Designing a minibinder against a DUF2218 domain-containing protein

The target is a DUF2218 domain-containing protein from Pseudomonadota.

Target sequence: MNQSISHIQTSKADRYLRQLCRHFSHKVPVAFDSQQGSISLPFGTCTLLAREGALTLTVSGNDIEKLEQVIGSHLERFAFRDALNVTWERTPKPLAQTVCKNQNIG

Starting binder: MTIKELLKEAYRYFNELYKYFKEGNDDKFFEVLKKFLKQYPYYQNVIDNSKDISDIKEEAIDVALELKAEQEDYLLMQQ

Structure prediction before any mutation:
């Protein structure tokens, strides 16, 4: 299970979130408001967070390369005036782990 | 109309709207937008929910781009 994150600095974060979510909503399950969104593609999910001049995209699934390409290319097309270069940082998706925190209080 | 013809038409709408937007030619911009919304009424409520005339112009560019991306995606899925 793989995860990738992109951090985009833009004064139009809420606008790009709306545009991405609106575009995919005819095709796949989407839920969003002005600050958060979720796009459920067949090969994984993208979550979106628009906050304080930043758009954060988190993609997660079994075909992370395709998720990065699909989400990133659509954002770059929509943001043609801003010349955004969407870059991704791969991270391992955290597993649910409770061991160390529960035992650390002494 | 074929998918390729629909894509060419979407490209034309976007190019004309963006051209008149950059030129400040509001009369022609809204003439093209009227044709666009008559053909693609799905996008009408985006325009209706816009705050002012400046926001209408920005949203019009945005939805023309979304239509173009929709037709591009559809063509790729047919291949």

All structures and effects on binding described here are computed predictions, not measurements.

1. The starting binder is the first reference, the design to beat. What does I61A/L65F do, given that both original residues touch target F80 and L65 also touches target F78? Result: Predicted affinity falls sharply, and no reliable bound arrangement emerges. The fit against the phenylalanines is probably disturbed, though the two edits cannot be separated.

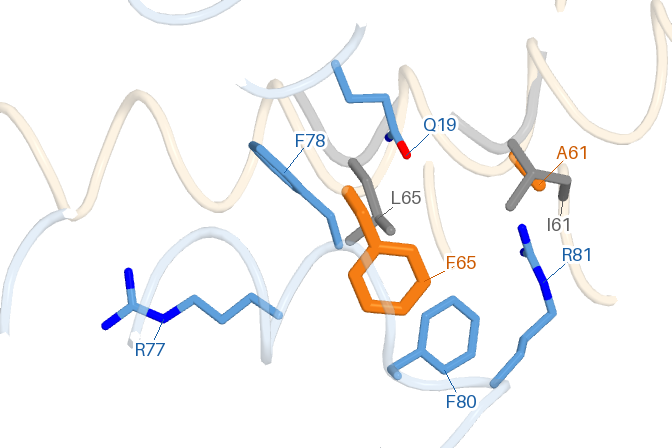
I61A/L65F beside target Q19, R77, F78, F80 and R81, with old side chains gray, new ones orange and target residues blue. These views use one predicted model apiece and draw its polar contacts as dashes; the text follows the consensus of the predictions, so the two can differ.

2. Binder Y18 rests against target F80 and R81, while binder F29 has no lasting contact with the target. How does Y18V/F29L fare? Result: It ranks far lower, and the binder cannot be placed with confidence. Valine may be too short to cover F80, or F29L may unsettle the binder's own fold.

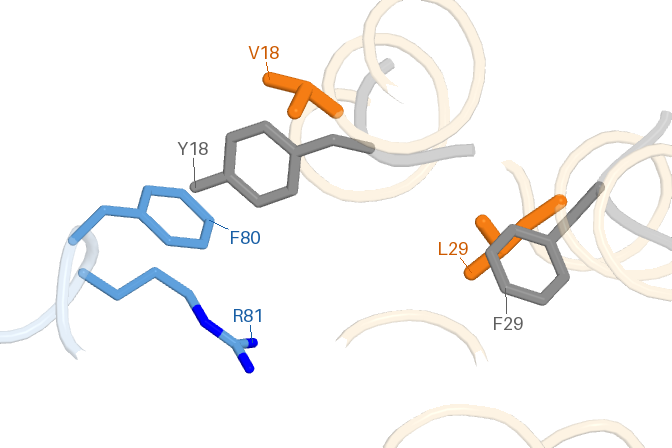
Y18V/F29L overlaid on the earlier design's pose, with target F80 and R81.

3. On the binder's fourth helix, A69 touches target F78 and E70 forms a salt bridge with target K27. What follows from A69V/E70Y? Result: Predicted affinity rises, and this design becomes the reference. V69 reaches target H23 and R77 as well as F78, and Y70 lies against target H26 and K27. Broader packing plausibly outweighs the loss of the E70 salt bridge and of another between binder E59 and target R22, but neither edit can be credited alone.

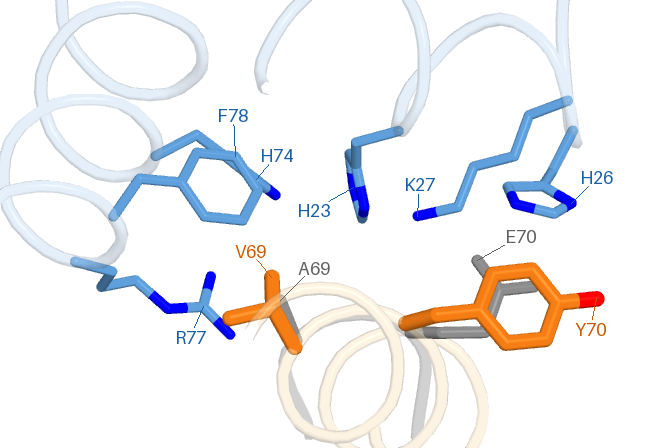
A69V/E70Y among target H23, H26, K27, H74, R77 and F78.

4. Binder E66 pairs with target R22 and lies against target Q19 and F78. What is the effect of E66F? Result: The calculation strongly disfavors it. The ring meets target H23 and H26 instead, while binder V46 loses target R22 and binder D62 loses its backbone hydrogen bond with target Q19. The glutamate likely anchors this part of the interface.

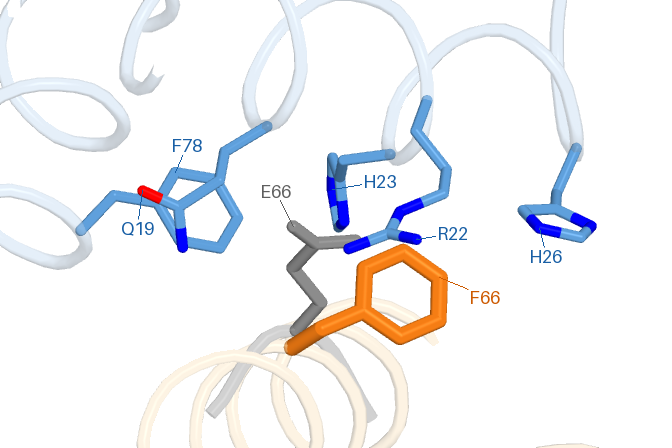
E66F with target Q19, R22, H23, H26 and F78.

5. What if Y70V replaces the binder ring that leans on target H26 and K27? Result: The variant ranks lower. V70 touches target H23 and H26 but not K27, and its small branched side chain probably covers this surface less well than a flat ring.

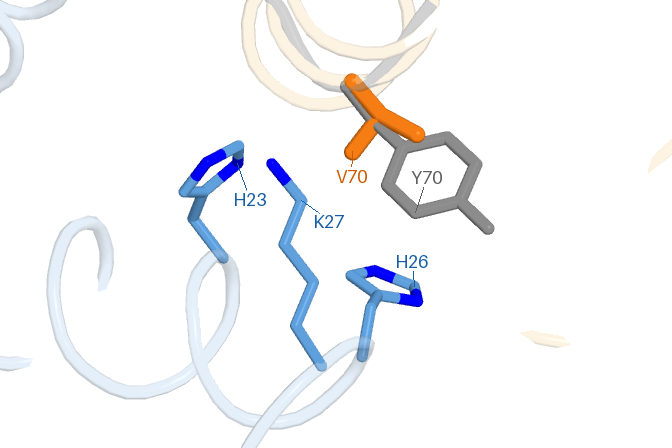
Y70V beside target H23, H26 and K27.

6. Binder E58 forms a salt bridge with target R81, and binder V69 nestles against target H23, R77 and F78. How does E58D/V69M compare? Result: The predicted effect is strongly negative. D58 keeps the bridge, but M69 trades target H23 for H74. Target R77 loses its pairing with binder D73 and sits near the like-charged binder K68. Methionine may crowd this corner, although the shorter acid could also contribute.

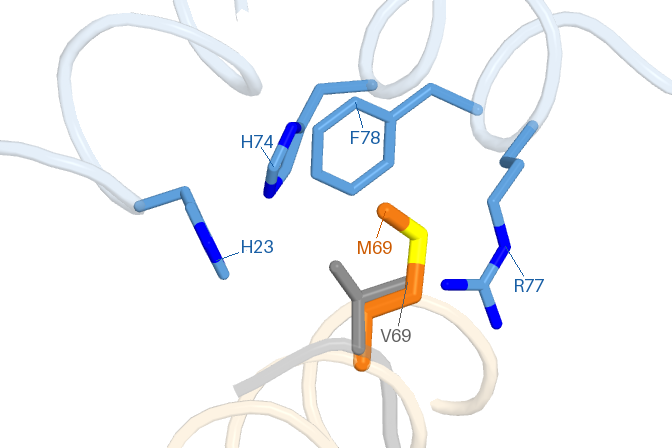
V69M with target H23, H74, R77 and F78.

7. Binder I53, in the fourth helix, makes no consistent contact with the target. What does I53K do? Result: Predicted affinity is about the same, and the reference is kept. The lysine also stays clear of the target, which probably explains the tolerance.

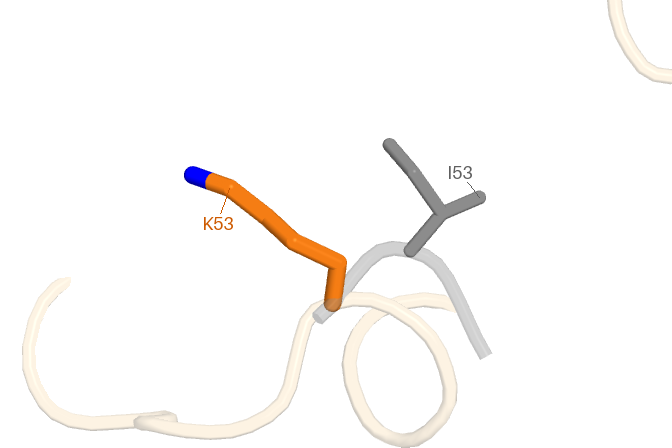
I53K, with the old binder overlaid on the new pose and no target residue near enough to draw.

8. What about I3V, at a position in the binder's first helix with no regular target partner? Result: It ranks about level with the reference and is not carried forward. V3 finds no partner either. Binder E59 gains a contact with target R15 and binder Y70 loses one with target K27, shifts that seem to matter little overall.

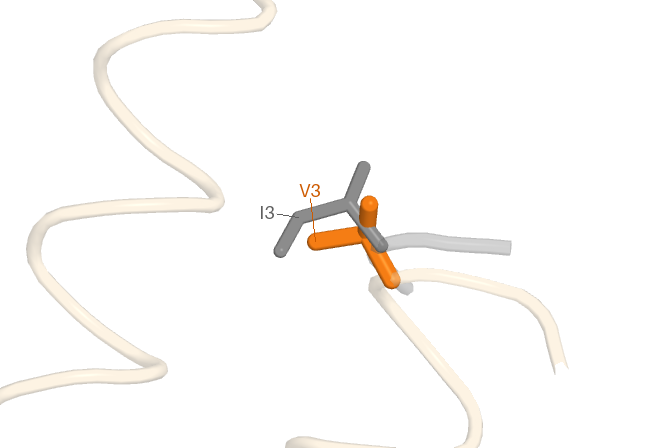
I3V, with no target residue close enough to show.

9. Binder L65 sits against target F78 and F80, while binder D73 hydrogen-bonds to target H23 and H74 and pairs with target K27 and R77. What comes of L65K/D73V? Result: The pair is expected to reduce affinity greatly, and it yields no dependable complex. A charge on the aromatic patch and a nonpolar group in the polar cluster are both plausible causes.

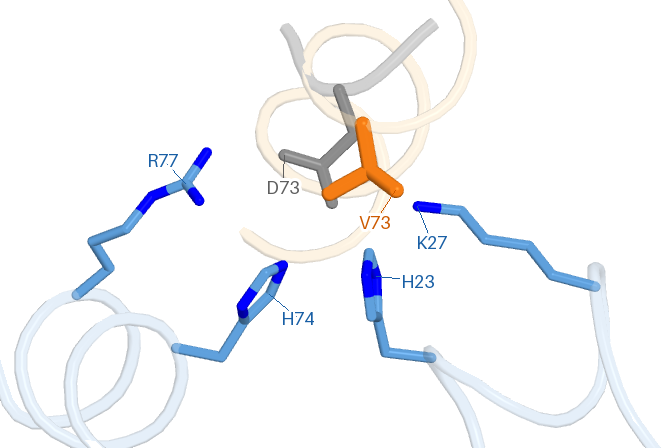
D73V overlaid on the earlier design's pose, with target H23, K27, H74 and R77.

10. In the binder's first helix, Y18 contacts target F80 and R81, and F21 only grazes that arginine. How does Y18D/F21Y rank? Result: It ranks lower. D18 forms a salt bridge with target R81, but binder E58 loses its own, and Y21 remains marginal. The new charge pair may merely replace an existing one, at the cost of the ring's packing on F80.

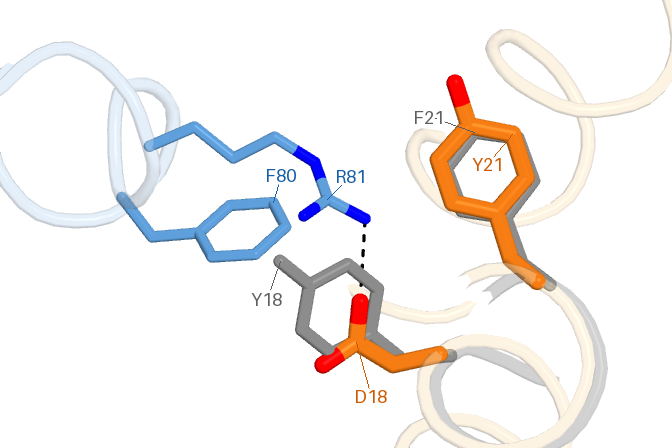
Y18D/F21Y next to target F80 and R81.

11. What happens when I61E puts an acid in place of the binder isoleucine touching target F80? Result: Predicted affinity falls steeply, leaving no trustworthy placement of the binder. Even with target R81 nearby, a carboxylate is probably a poor partner for the nonpolar ring.

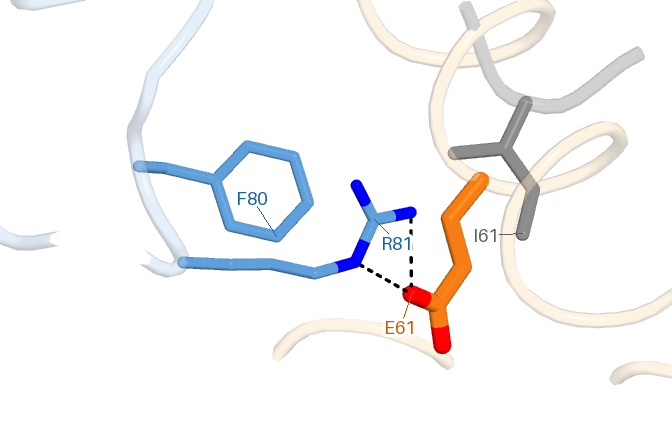
I61E near target F80 and R81.

12. E66K reverses the charge of the binder residue that meets target Q19, R22 and F78. How does the calculation respond? Result: The edit is heavily disfavored, and the binding geometry becomes uncertain. Lysine would likely repel R22. Together with trial 4, this suggests that the position needs its acid.

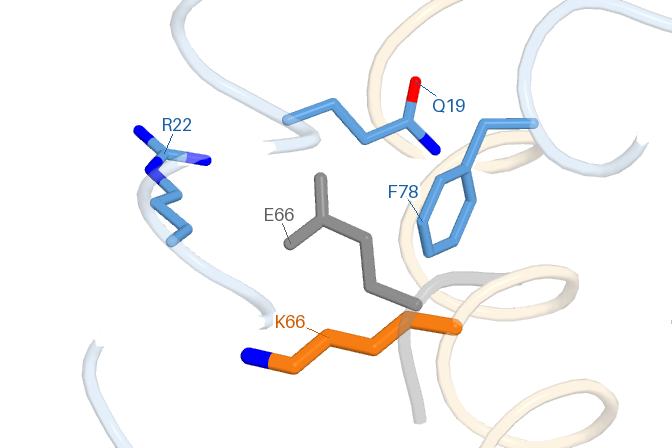
E66K with target Q19, R22 and F78.

13. What does E58F do in place of the binder's salt bridge from E58 to target R81? Result: The design ranks far lower. F58 only brushes target R15, while binder Y18 loses target R81 and binder I61 loses target F80. New polar links from binder Y42 to target S25 and from binder E59 to target R22 evidently do not compensate. The glutamate may hold R81 in a position that supports the surrounding packing.

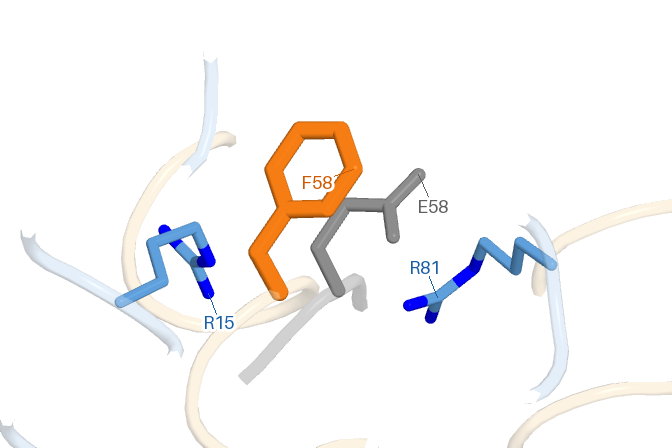
E58F with target R15 and R81.

14. How does I61K fare, bringing a positive charge to where the binder's isoleucine meets target F80? Result: Its predicted effect is large and negative. K61 gives up F80 and lies near the positive target R15. Binder E58 loses its bridge to target R81, though binder E59 regains one to target R22. Since both charges fare badly here, lost nonpolar packing is the likely common cause.

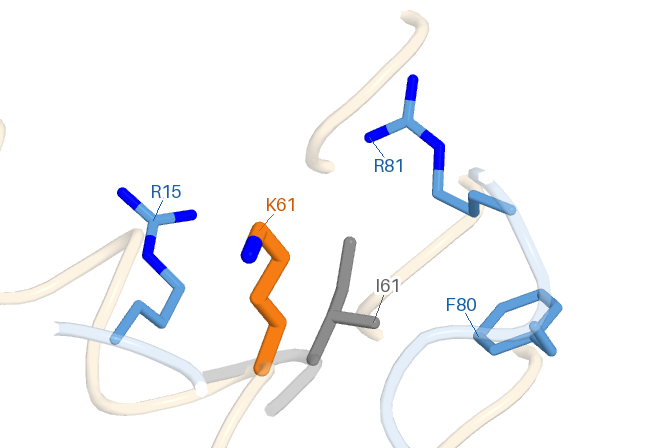
I61K among target R15, F80 and R81.

15. And I61M, which keeps the binder side chain facing target F80 nonpolar? Result: Predicted affinity falls, though less than with either charge. M61 only skims target F80 and R81, and binder V46 loses contact with target R22. Isoleucine's compact, branched shape seems to matter along with its hydrophobicity.

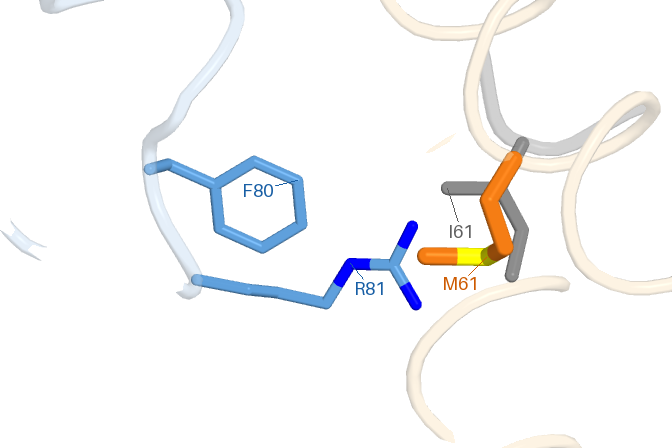
I61M beside target F80 and R81.

16. Binder D62 forms salt bridges with target R15 and R81 and contacts target Q19, while binder E72 pairs with target R77. What is the effect of D62S/E72W? Result: The calculation strongly disfavors it. S62 retains the packing and backbone hydrogen bond with Q19 but neither bridge, and W72 hardly reaches R77. Lost charge pairing is the probable cause, with each edit's share unknown.

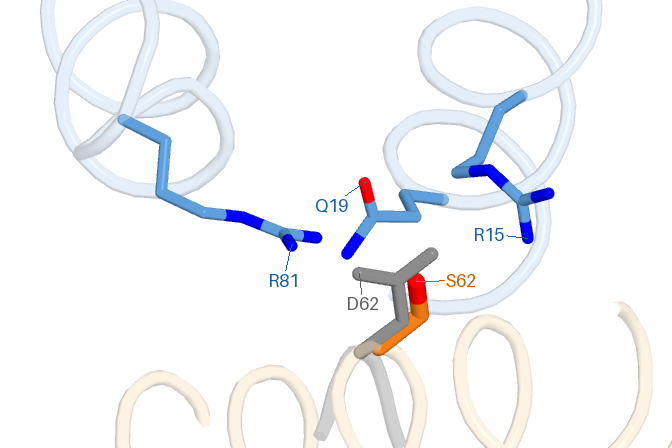
D62S with target R15, Q19 and R81.

17. Binder L65 covers target F78 and F80, and binder V69 touches target H23, R77 and F78. Where does L65M/V69M rank? Result: It ranks far below the reference. M65 keeps only F80, and M69 again exchanges target H23 for H74. As in trial 6, target R77 loses binder D73 and lies near binder K68. The repetition hints that V69M causes this rearrangement, although neither trial tests it alone.

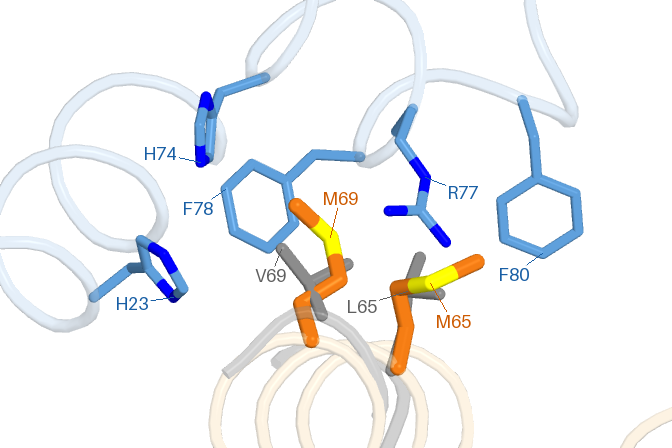
L65M/V69M among target H23, H74, R77, F78 and F80.

18. Binder Y18 lies against target F80 and R81, and binder D73 links target H23, K27, H74 and R77. What does Y18F/D73H bring? Result: It is expected to reduce affinity substantially. F18 preserves the tyrosine's contacts, whereas H73 offers only a hydrogen bond to target K27 and packing against target H74. The lost salt bridges make D73H the likelier cause, though the edit is not isolated.

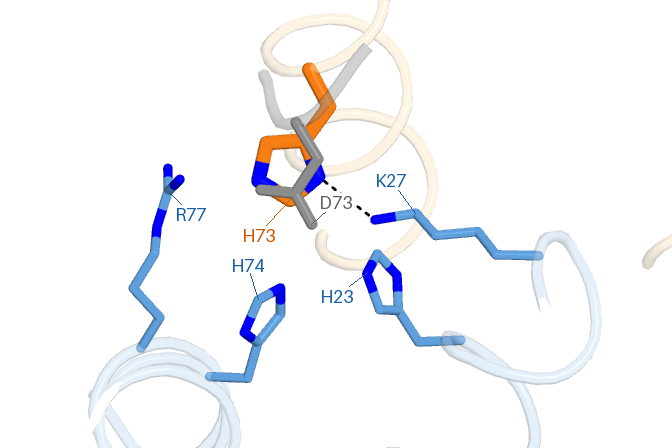
D73H with target H23, K27, H74 and R77.

19. In the reference, binder E59 forms a salt bridge with target R18. What happens with the shorter, neutral side chain of E59N? Result: The calculation favors it, and it becomes the reference. N59 gives up the bridge and hydrogen-bonds to target R15. The contacts alone do not explain why this exchange helps.

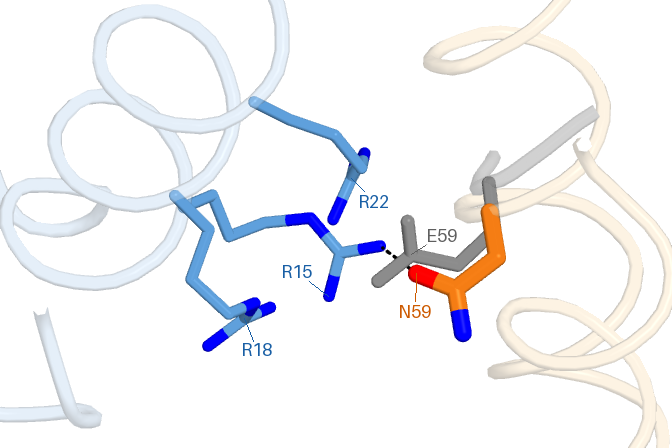
E59N beside target R15, R18 and R22.

The best design overall carries E59N/A69V/E70Y. It ranks far higher than the starting binder, and its interface is predicted with confidence.

Final binder: MTIKELLKEAYRYFNELYKYFKEGNDDKFFEVLKKFLKQYPYYQNVIDNSKDISDIKENAIDVALELKVYQEDYLLMQQ

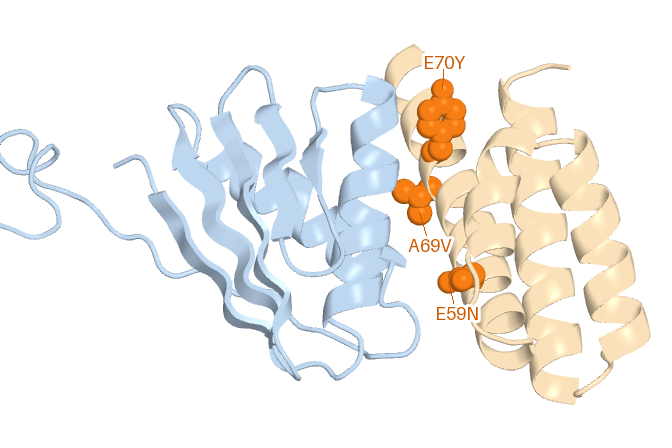
The whole final complex, with the target pale blue, the binder pale orange and the side chains changed by E59N/A69V/E70Y as orange spheres.

What does this target want from a binder? The predictions favor a helix that lays well-fitted nonpolar side chains on target F78 and F80 and meets the surrounding positive charges with acids. The binder's fourth helix supplies I61, L65 and V69 for the nonpolar patch, helped by the rings of F14 and Y18 from its first helix. Binder Y42 and Y70 cover target H26, with tyrosine preferred to valine at 70, and binder V46 rests on target R22.

Among the binder's acids, single edits give the clearest support to E58, facing target R81, and E66, facing target R22. Binder D62 (to target R15), E72 (to target R77) and D73 (to target H23, K27, H74 and R77) also appear worth keeping, though that evidence comes from paired edits. Not every salt bridge is needed, since a neutral amide is favored at binder position 59.

The predictions argue against a charge or methionine at binder position 61, phenylalanine at 58 or 66, and charge reversal at 66. Less directly, they discourage methionine at 69, replacing L65 and removing the ring at 18. The edits at binder positions 3 and 53, away from the interface, leave predicted affinity essentially unchanged.